Shaping a minibinder for a Clostridium phage tail terminator

The target is a phage tail terminator family protein from Clostridium, possibly a single domain of it. The binding site spans several strands and their adjoining loops, mixing hydrophobic, polar and charged side chains.

Target sequence: MVAYNDIRNAFKTIITENYNGIPIYDESIQQGFKAPAFFMQLIPINGERENKNSKSRLMMMDVQYFPKDNSTDDAFDVVDGLENLFRDSIDVNGRSLKLEYTQYQTEYDGTGIVLHFNIFINYFELIREEPTGETASEVIVKGV

Starting binder, with 69 residues in three helices: SPLTRKEIVERADEIIERMLDVVEKLVKDEEKRKEYLKFIELIAKNKDQFNEEDLKDMEEIVEDWIKEN

In silico complex, binder last:
């Protein structure tokens, strides 16, 4: 089973290796950064049981980039770079996860440009169904 | 020693054949057959994505199917 943190770390590794010297922050970093910088947020969208032995997971990796000197050229260079890095799949713990598609947009808030580069991941996990006796135990505890 | 991508795919194909054999020989309920065949199709379409842990899970699933039928 591929953990959310394993997926996040795989993206972080690829970006670090290709954009050496540019810091990558996550949602726990709230202030005190300087461009150029990346922010990353893995957003779970959906998780559904497909059948008794599989479930699907859909998620989006939002890679944010704050370009050097508010440069539009720098932002578009990063779009091209990220599109090339995330064209097909990402390896996570020896598993190759399919990247369905990417999209990007730029935000302009009067102080600068922020690139949002969104990568959509859709994959399934294998599961073994547990015996039905577990429901009876849970019902007793909850029904008090 | 870790298996190569080619070896993982070959092992997945072997397990898929076992799954098909279980469905053919042991699974009589038509609705159940349809569900198992749909799962096998999903596995076959995605076998290039698997790792060794996935192969172990597939083998255990086959054993569960045999036990259930």
């Amino acid at each position: 089973m591929v953990a959310y943190n394993d997926i996040r770390n795989a993206f972080k590794t690829i970006i670090t290796e290709n954009y050496n010297g540019i810091p990558i922050y996550d949602e726990s970093i709230q202030q005190g950064f300087k461009a150029p910088a990346f922010f990353m947020q893995l957003i779970p969208i959906n998780g559904e049981r497909e059948n008794k032995n599989s479930k699907s997971r859909l998620m989006m990796m939002d890679v944010q980039y704050f370009p050097k000197d508010n440069s539009t050229d720098d932002a578009f260079d990063v779009v091209d770079g990220l599109e090339n890095l995330f064209r097909d799949s990402i390896d996570v713990n020896g598993r190759s996860l399919k990247l369905e598609y990417t999209q990007y947009q730029t935000e302009y808030d009067g102080t600068g440009i922020v690139l949002h580069f969104n990568i959509f991941i859709n994959y399934f996990e294998l599961i073994r169904e547990e015996p039905t006796g577990e429901t009876a135990s849970e019902v007793i505890v909850k029904g008090v | 020693s870790p298996l190569t991508r080619k070896e993982i795919v070959e092992r997945a194909d072997e397990i898929i054949e076992r799954m098909l054999d279980v469905v053919e020989k042991l699974v009589k309920d038509e609705e159940k057959r349809k569900e198992y065949l749909k799962f096998i199709e999903l596995i076959a379409k995605n076998k290039d994505q698997f790792n060794e842990e996935d192969l172990k899970d597939m083998e255990e699933i086959v054993e569960d199917w045999i036990k259930e039928n």

On the target, the site comprises E50 to S54, N93 to S96, and F124 to E129. The binder meets it mainly through helix 2, helix 3 and the loop between them. Each variant is compared with the parent sequence, meaning the best design so far, and all edits are to the binder. The structures and binding outcomes here all come from computation, and none has been measured.

Q: What does M58Y+I61Y do?

A: Predicted binding is reduced. In the parent's helix 3, M58 grazes target L126 and I61 rests against target N53. Two tyrosines may be too bulky here, but the variant cannot be placed reliably on the target, so its contacts are unknown.

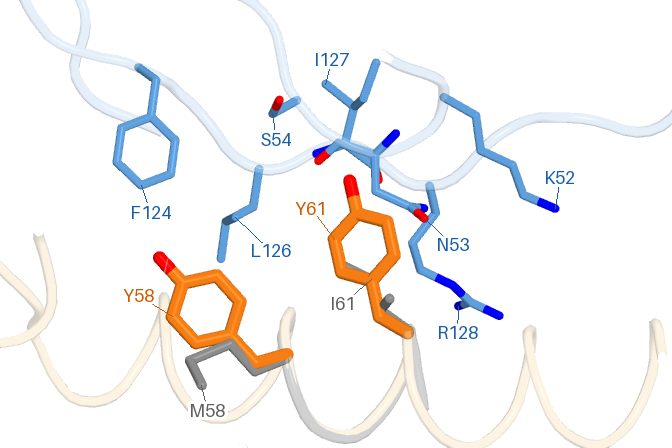
M58Y+I61Y laid onto the parent complex near target N53 and L126, with old side chains gray, new ones orange and target residues blue. In every panel, a dashed line is a polar contact in that particular model; the description keeps to bonds found in a majority of the models.

Q: What about D48E+D54S?

A: Predicted binding is essentially unchanged. Position 48 in helix 2 only brushes target S96 either way. In helix 3, S54 gives up the aspartate's salt bridge to target R95 but also removes a negative charge near target E125, effects that may offset each other. The parent stays.

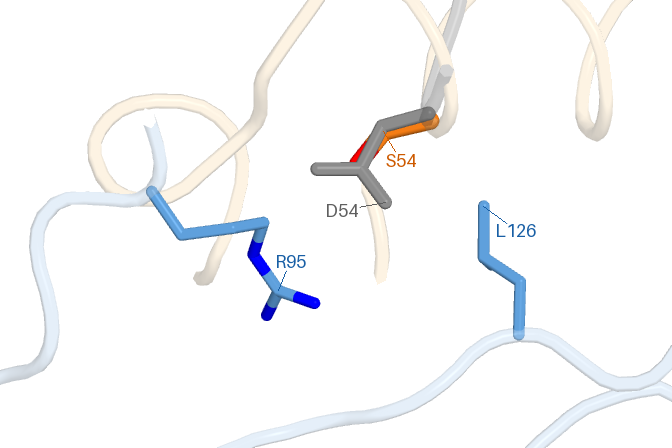
D54S beside target R95 and L126.

Q: How does R5M+N51S fare?

A: It ranks about the same, and the parent is kept. Methionine in helix 1 cannot make the arginine's hydrogen bond to the backbone of target G94. In the binder's loop, serine still touches G94 but loses the asparagine's contact with target R95 and its bond to the target N93 backbone. These bonds appear dispensable.

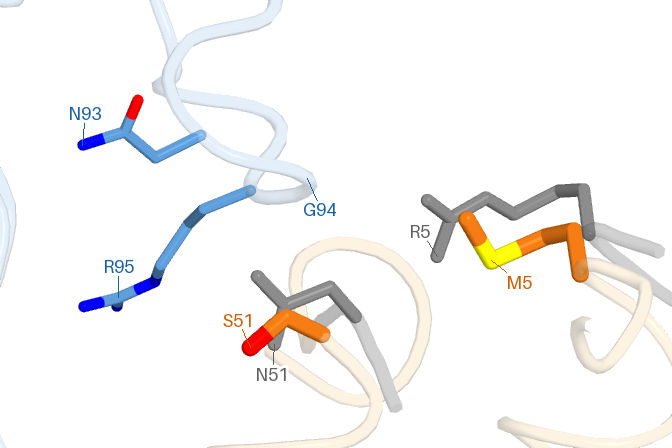
R5M and N51S with target N93, G94 and R95.

Q: What happens with F39M+N46Q?

A: The pair is predicted to stabilize the complex and becomes the parent. Both edits lie in helix 2. F39 spreads over target N51, N53, S54 and L126, whereas M39 lies against target N51 and K52. Position 46 stays on target F124, while binder I43 and I61 now reach L126. Removing the ring may let the helices settle closer, though either edit could be responsible.

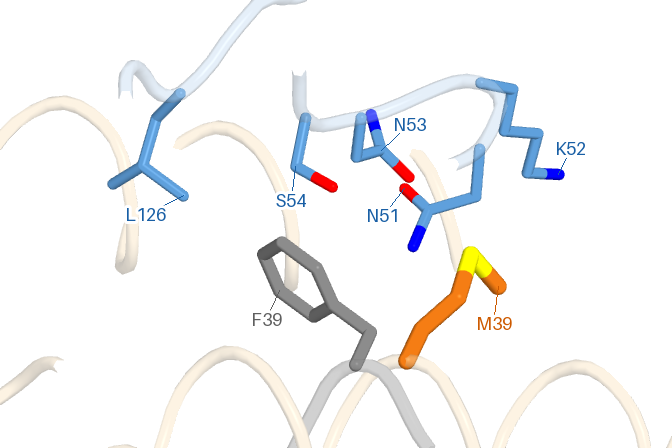
F39M among target N51 to S54 and L126.

Q: How does Q46R+D54V compare?

A: It ranks worse. R46 leans on target F124 as glutamine does. V54 touches target R95 and L126 but cannot form a salt bridge, and binder L42 loses touch with target E50. The added hydrophobic contact may not pay for these losses.

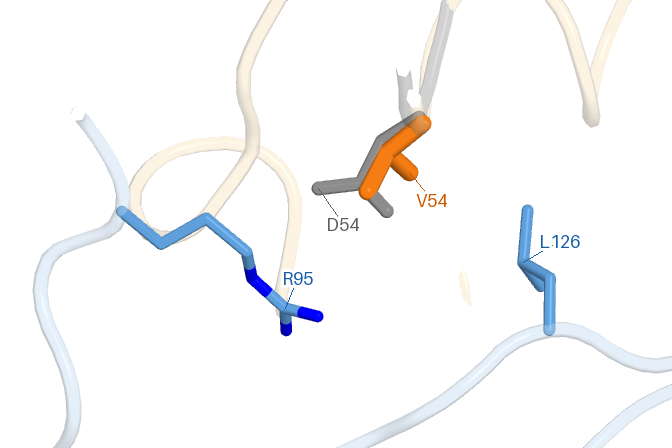
D54V near target R95 and L126, with the old binder laid onto the new complex.

Q: What is the effect of S1P+M39L?

A: It is expected to reduce affinity, and no dependable binding arrangement emerges. S1, at the binder's tip, has no lasting target contact, which makes position 39 the likelier cause. Branched leucine may fit against target N51 and K52 less well than flexible methionine.

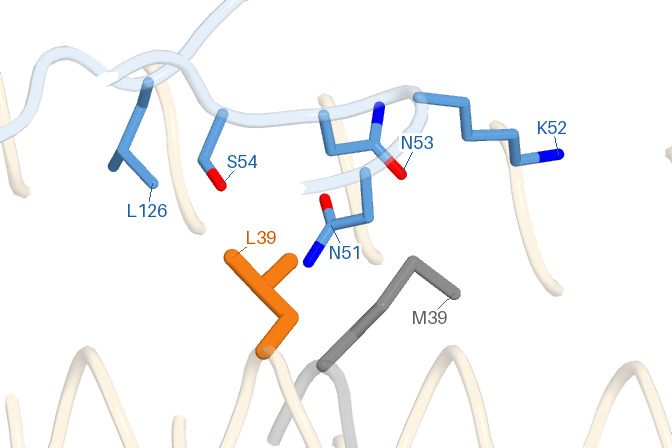
M39L with target N51 to S54 and L126.

Q: And Y36Q+D57A?

A: Predicted binding is reduced. In the parent, Y36 on helix 2 hydrogen-bonds to target K52, and D57 on helix 3 contacts target L126. Both replacements are smaller and may fall short of those partners, but the modelled complex is too uncertain to tell.

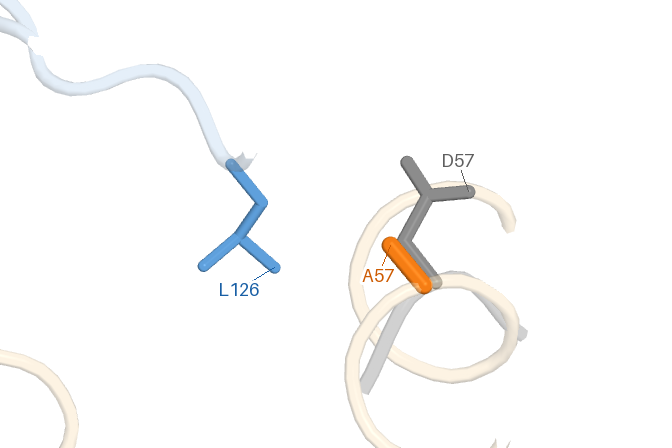
D57A laid onto the parent complex beside target L126.

Q: What comes of L42M+D64E?

A: These edits are predicted to destabilize the complex. In the parent, L42 on helix 2 sits against target E50 and F124, and D64 on helix 3 forms a salt bridge with target R128. Both edits conserve chemistry while adding length, so geometry may matter, though there is no trustworthy structure to check.

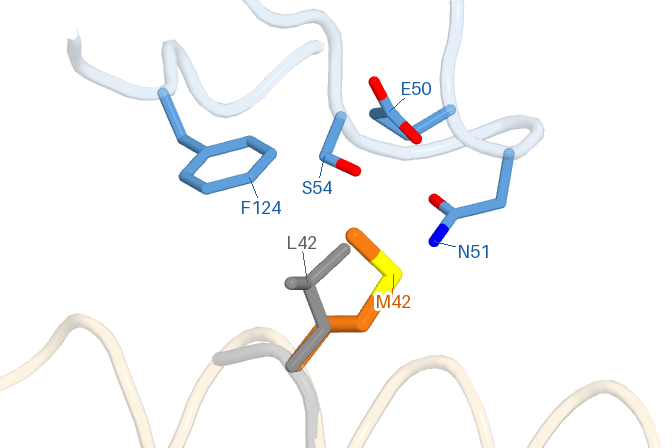
L42M with target E50, N51, S54 and F124.

Q: What does M39D+E53R do?

A: Predicted binding is greatly improved, and this becomes the parent. D39 keeps methionine's contacts with target N51 and K52 and adds hydrogen bonds to target N51, S54 and the N53 backbone. A short carboxylate suits a loop so rich in hydrogen-bond donors. Binder E35 and K38 also engage this stretch, while Y36 loses its bond to K52. Position 53 in helix 3 only skims target M1 before and after, so D39 is the probable source of the gain, although it is not tested alone.

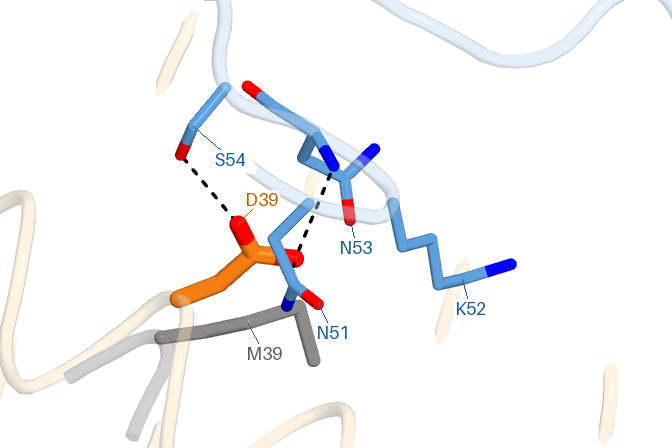
M39D with target N51, K52, N53 and S54.

Q: How does E35I+D54Y fare?

A: It ranks worse. Position 35 in helix 2 keeps its contact with target K52 and its bond to target N51, which uses the binder's backbone. Y54 lies on target R95 and L126 without the salt bridge, and binder F50 loses target F124 and L126. The tyrosine may be crowding its neighbor off that hydrophobic patch.

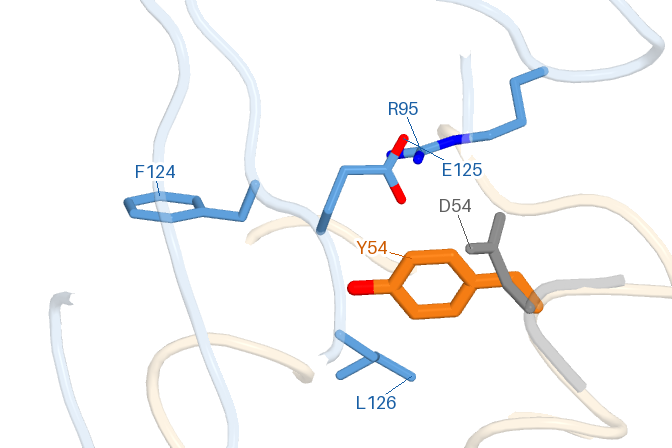
D54Y with target R95, F124, E125 and L126.

Q: What about D39L+E60Q?

A: The pair is expected to reduce affinity sharply. L39 touches only target N53 and cannot reproduce the aspartate's hydrogen bonds, and binder E35 and Y36 come away from target K52. In helix 3, Q60 still meets target R128 but lacks the charge for a salt bridge. Either loss could contribute.

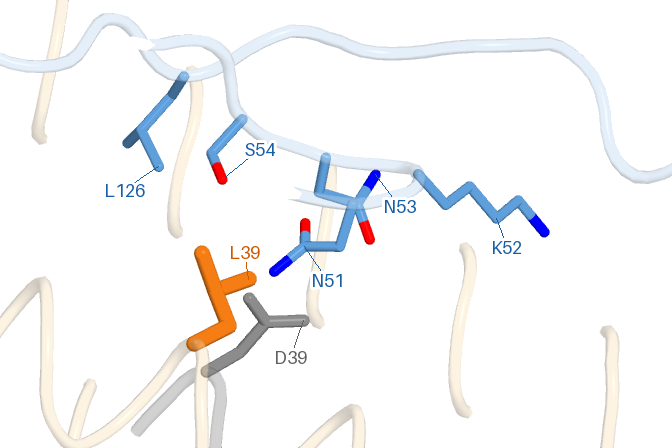
D39L beside target N51 to S54 and L126.

Q: What happens with E14K+L42K?

A: Predicted binding is about unchanged, so the parent stands. Position 14 in helix 1 stays clear of the target. K42 retains leucine's contact with target F124, touches target N51 and forms a salt bridge with target E50. The cost of taking those charges out of water may cancel the gain.

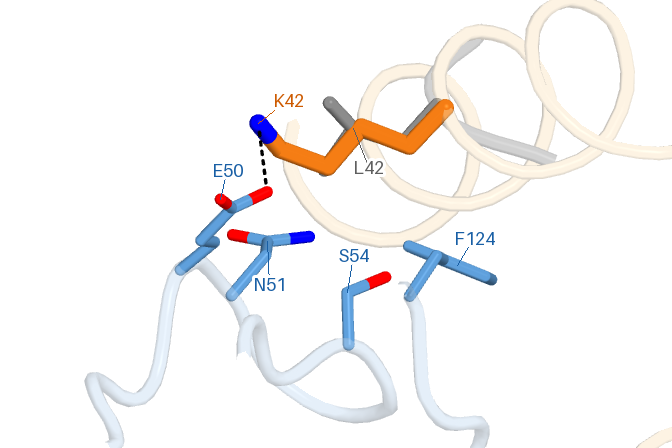
L42K with target E50, N51, S54 and F124.

Q: How does F50Y+D54S compare?

A: It is predicted to destabilize the complex. The binder's loop residue F50 covers target F124 and L126, but Y50 holds only L126, and binder L42 also leaves F124. S54 again forfeits the salt bridge to target R95. Since D54S is tolerated in an earlier variant, suspicion falls on tyrosine's hydroxyl in a hydrophobic spot.

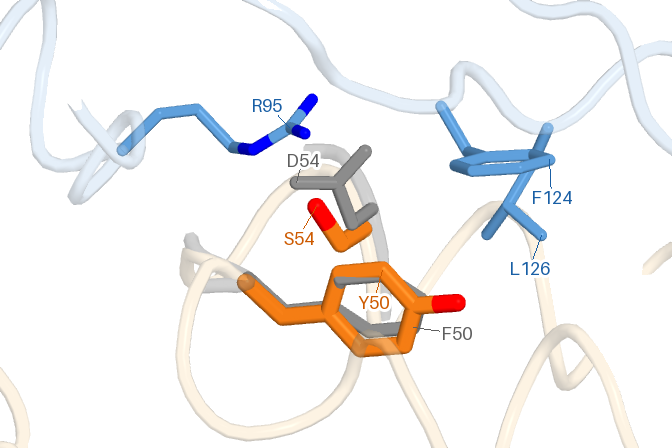
F50Y and D54S with target R95, F124 and L126.

Q: And F50M+D64W?

A: It ranks far worse. M50 makes only glancing contact with target G94 and F124, where phenylalanine sits firmly on F124 and L126. W64 trades the salt bridge to target R128 for contact with target E130. Binder D57 pairs with R128 instead, apparently too little to compensate.

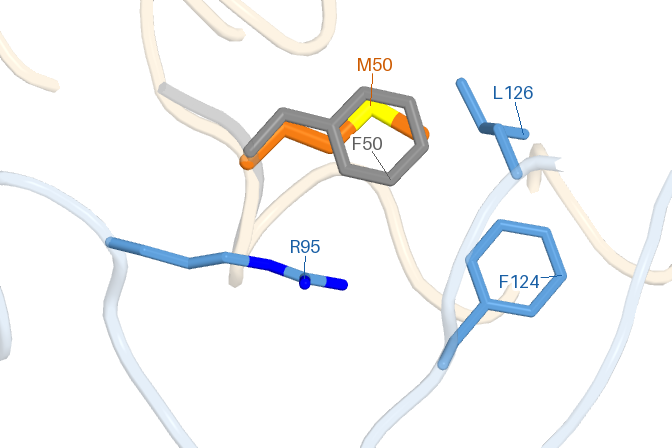
F50M near target R95, F124 and L126.

Q: What is the effect of D39N+M58K?

A: Predicted binding is greatly reduced, and the binder's placement becomes uncertain. Asparagine resembles aspartate in shape but is neutral and swaps an acceptor for a donor, which may break the bonding to target N51, N53 and S54. K58 puts a charge where methionine grazes target L126 and could also disturb the binder's fold.

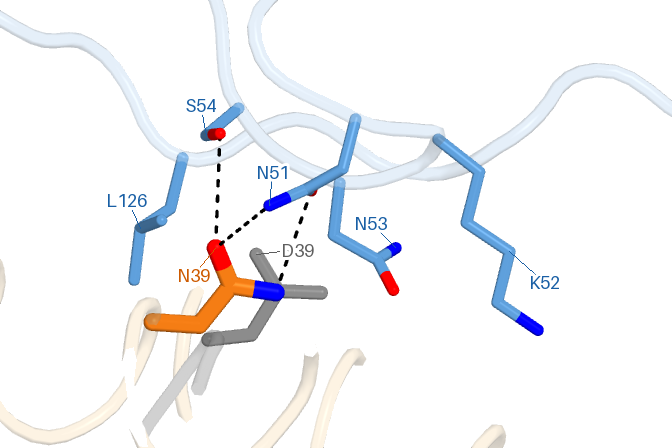
D39N with target N51 to S54 and L126.

Q: What comes of I61T+E68H?

A: A large drop in affinity is expected, with no reliable complex to inspect. In the parent's helix 3, I61 nestles against target N53 and L126, and E68 forms a salt bridge with target K52 despite lying near target E129. Threonine offers less hydrophobic surface and histidine lacks the negative charge, so both edits plausibly hurt.

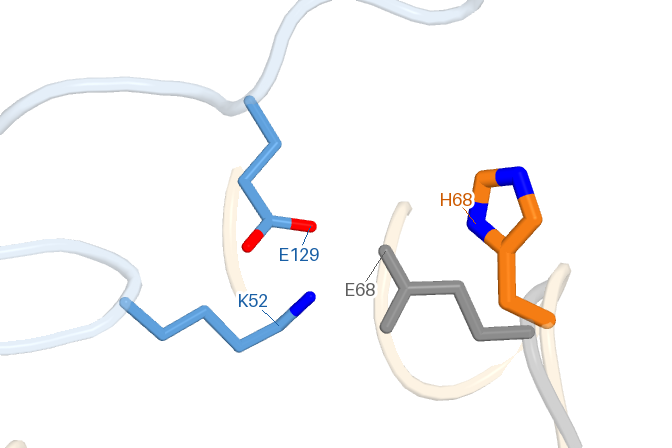
E68H laid onto the parent complex near target K52 and E129.

Q: What does Q46N+Q49S do?

A: It is expected to enhance affinity and becomes the parent. Position 46 returns to asparagine and stays on target F124. At the end of helix 2, S49 keeps the backbone hydrogen bonds to target R95 and S96, gives up glutamine's packing against S96, and adds a side-chain bond to R95. That compact polar contact may explain the gain, though the edits are not separated.

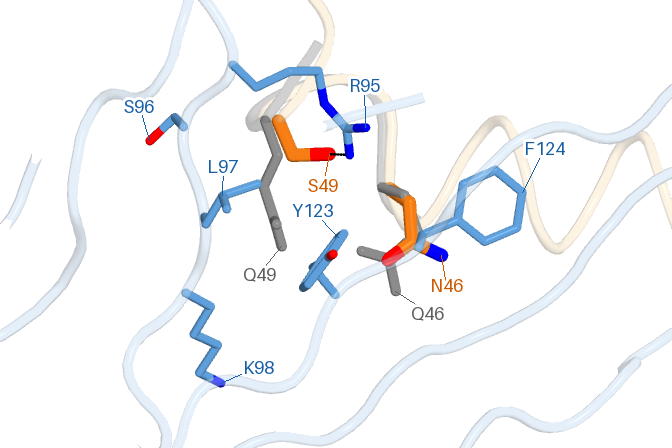
Q46N and Q49S with target R95 to K98, Y123 and F124.

Q: How does E35Q+F50W fare?

A: It ranks much worse. Q35 preserves the contacts with target N51 and K52, though without the negative charge. W50 keeps target F124 and L126 and reaches target R95, but binder I43 loses F124, L42 loses target S54, and D39 loses its packing on K52. The larger ring may be prying helix 2 away.

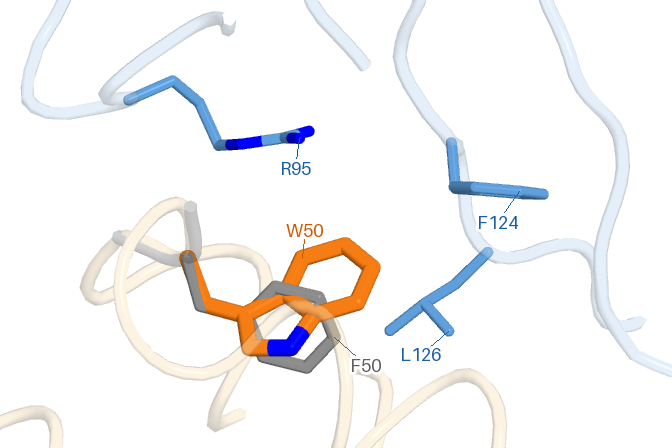
F50W with target R95, F124 and L126.

The best design overall is the parent established by Q46N+Q49S. It differs from the start by F39D+Q49S+E53R, ranks far better, and has a confidently predicted interface.

Final sequence: SPLTRKEIVERADEIIERMLDVVEKLVKDEEKRKEYLKDIELIAKNKDSFNERDLKDMEEIVEDWIKEN

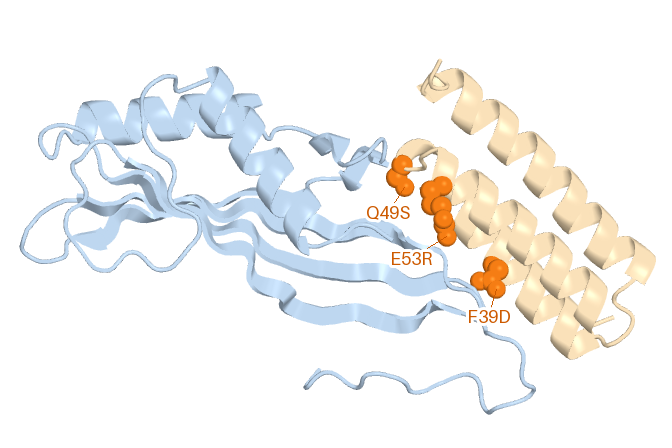
The whole final complex, with the target pale blue, the binder pale orange and the changed side chains as orange spheres.

What does this target want from a binder? The predictions favor aspartate at binder position 39, hydrogen-bonded to target N51, N53 and S54. Over target F124 and L126, they favor a hydrophobic cluster of binder L42, I43, F50 and I61, although lysine is tolerated at 42. Next to target R95 and S96, they favor serine at 49, paired with asparagine at 46 on F124.

Around these contacts, the favored design keeps acidic side chains facing the target's basic ones: binder D54 with R95, E60 and D64 with R128, and E68 with K52. Binder positions 5, 14, 48 and 51 look more forgiving.

The predictions discourage leucine or asparagine at binder position 39, tyrosine, methionine or tryptophan at 50, and valine or tyrosine at 54. Variants altering 58, 61 or 64 also rank worse. Because every variant carries two edits, these preferences are inferences, best supported where several substitutions point the same way.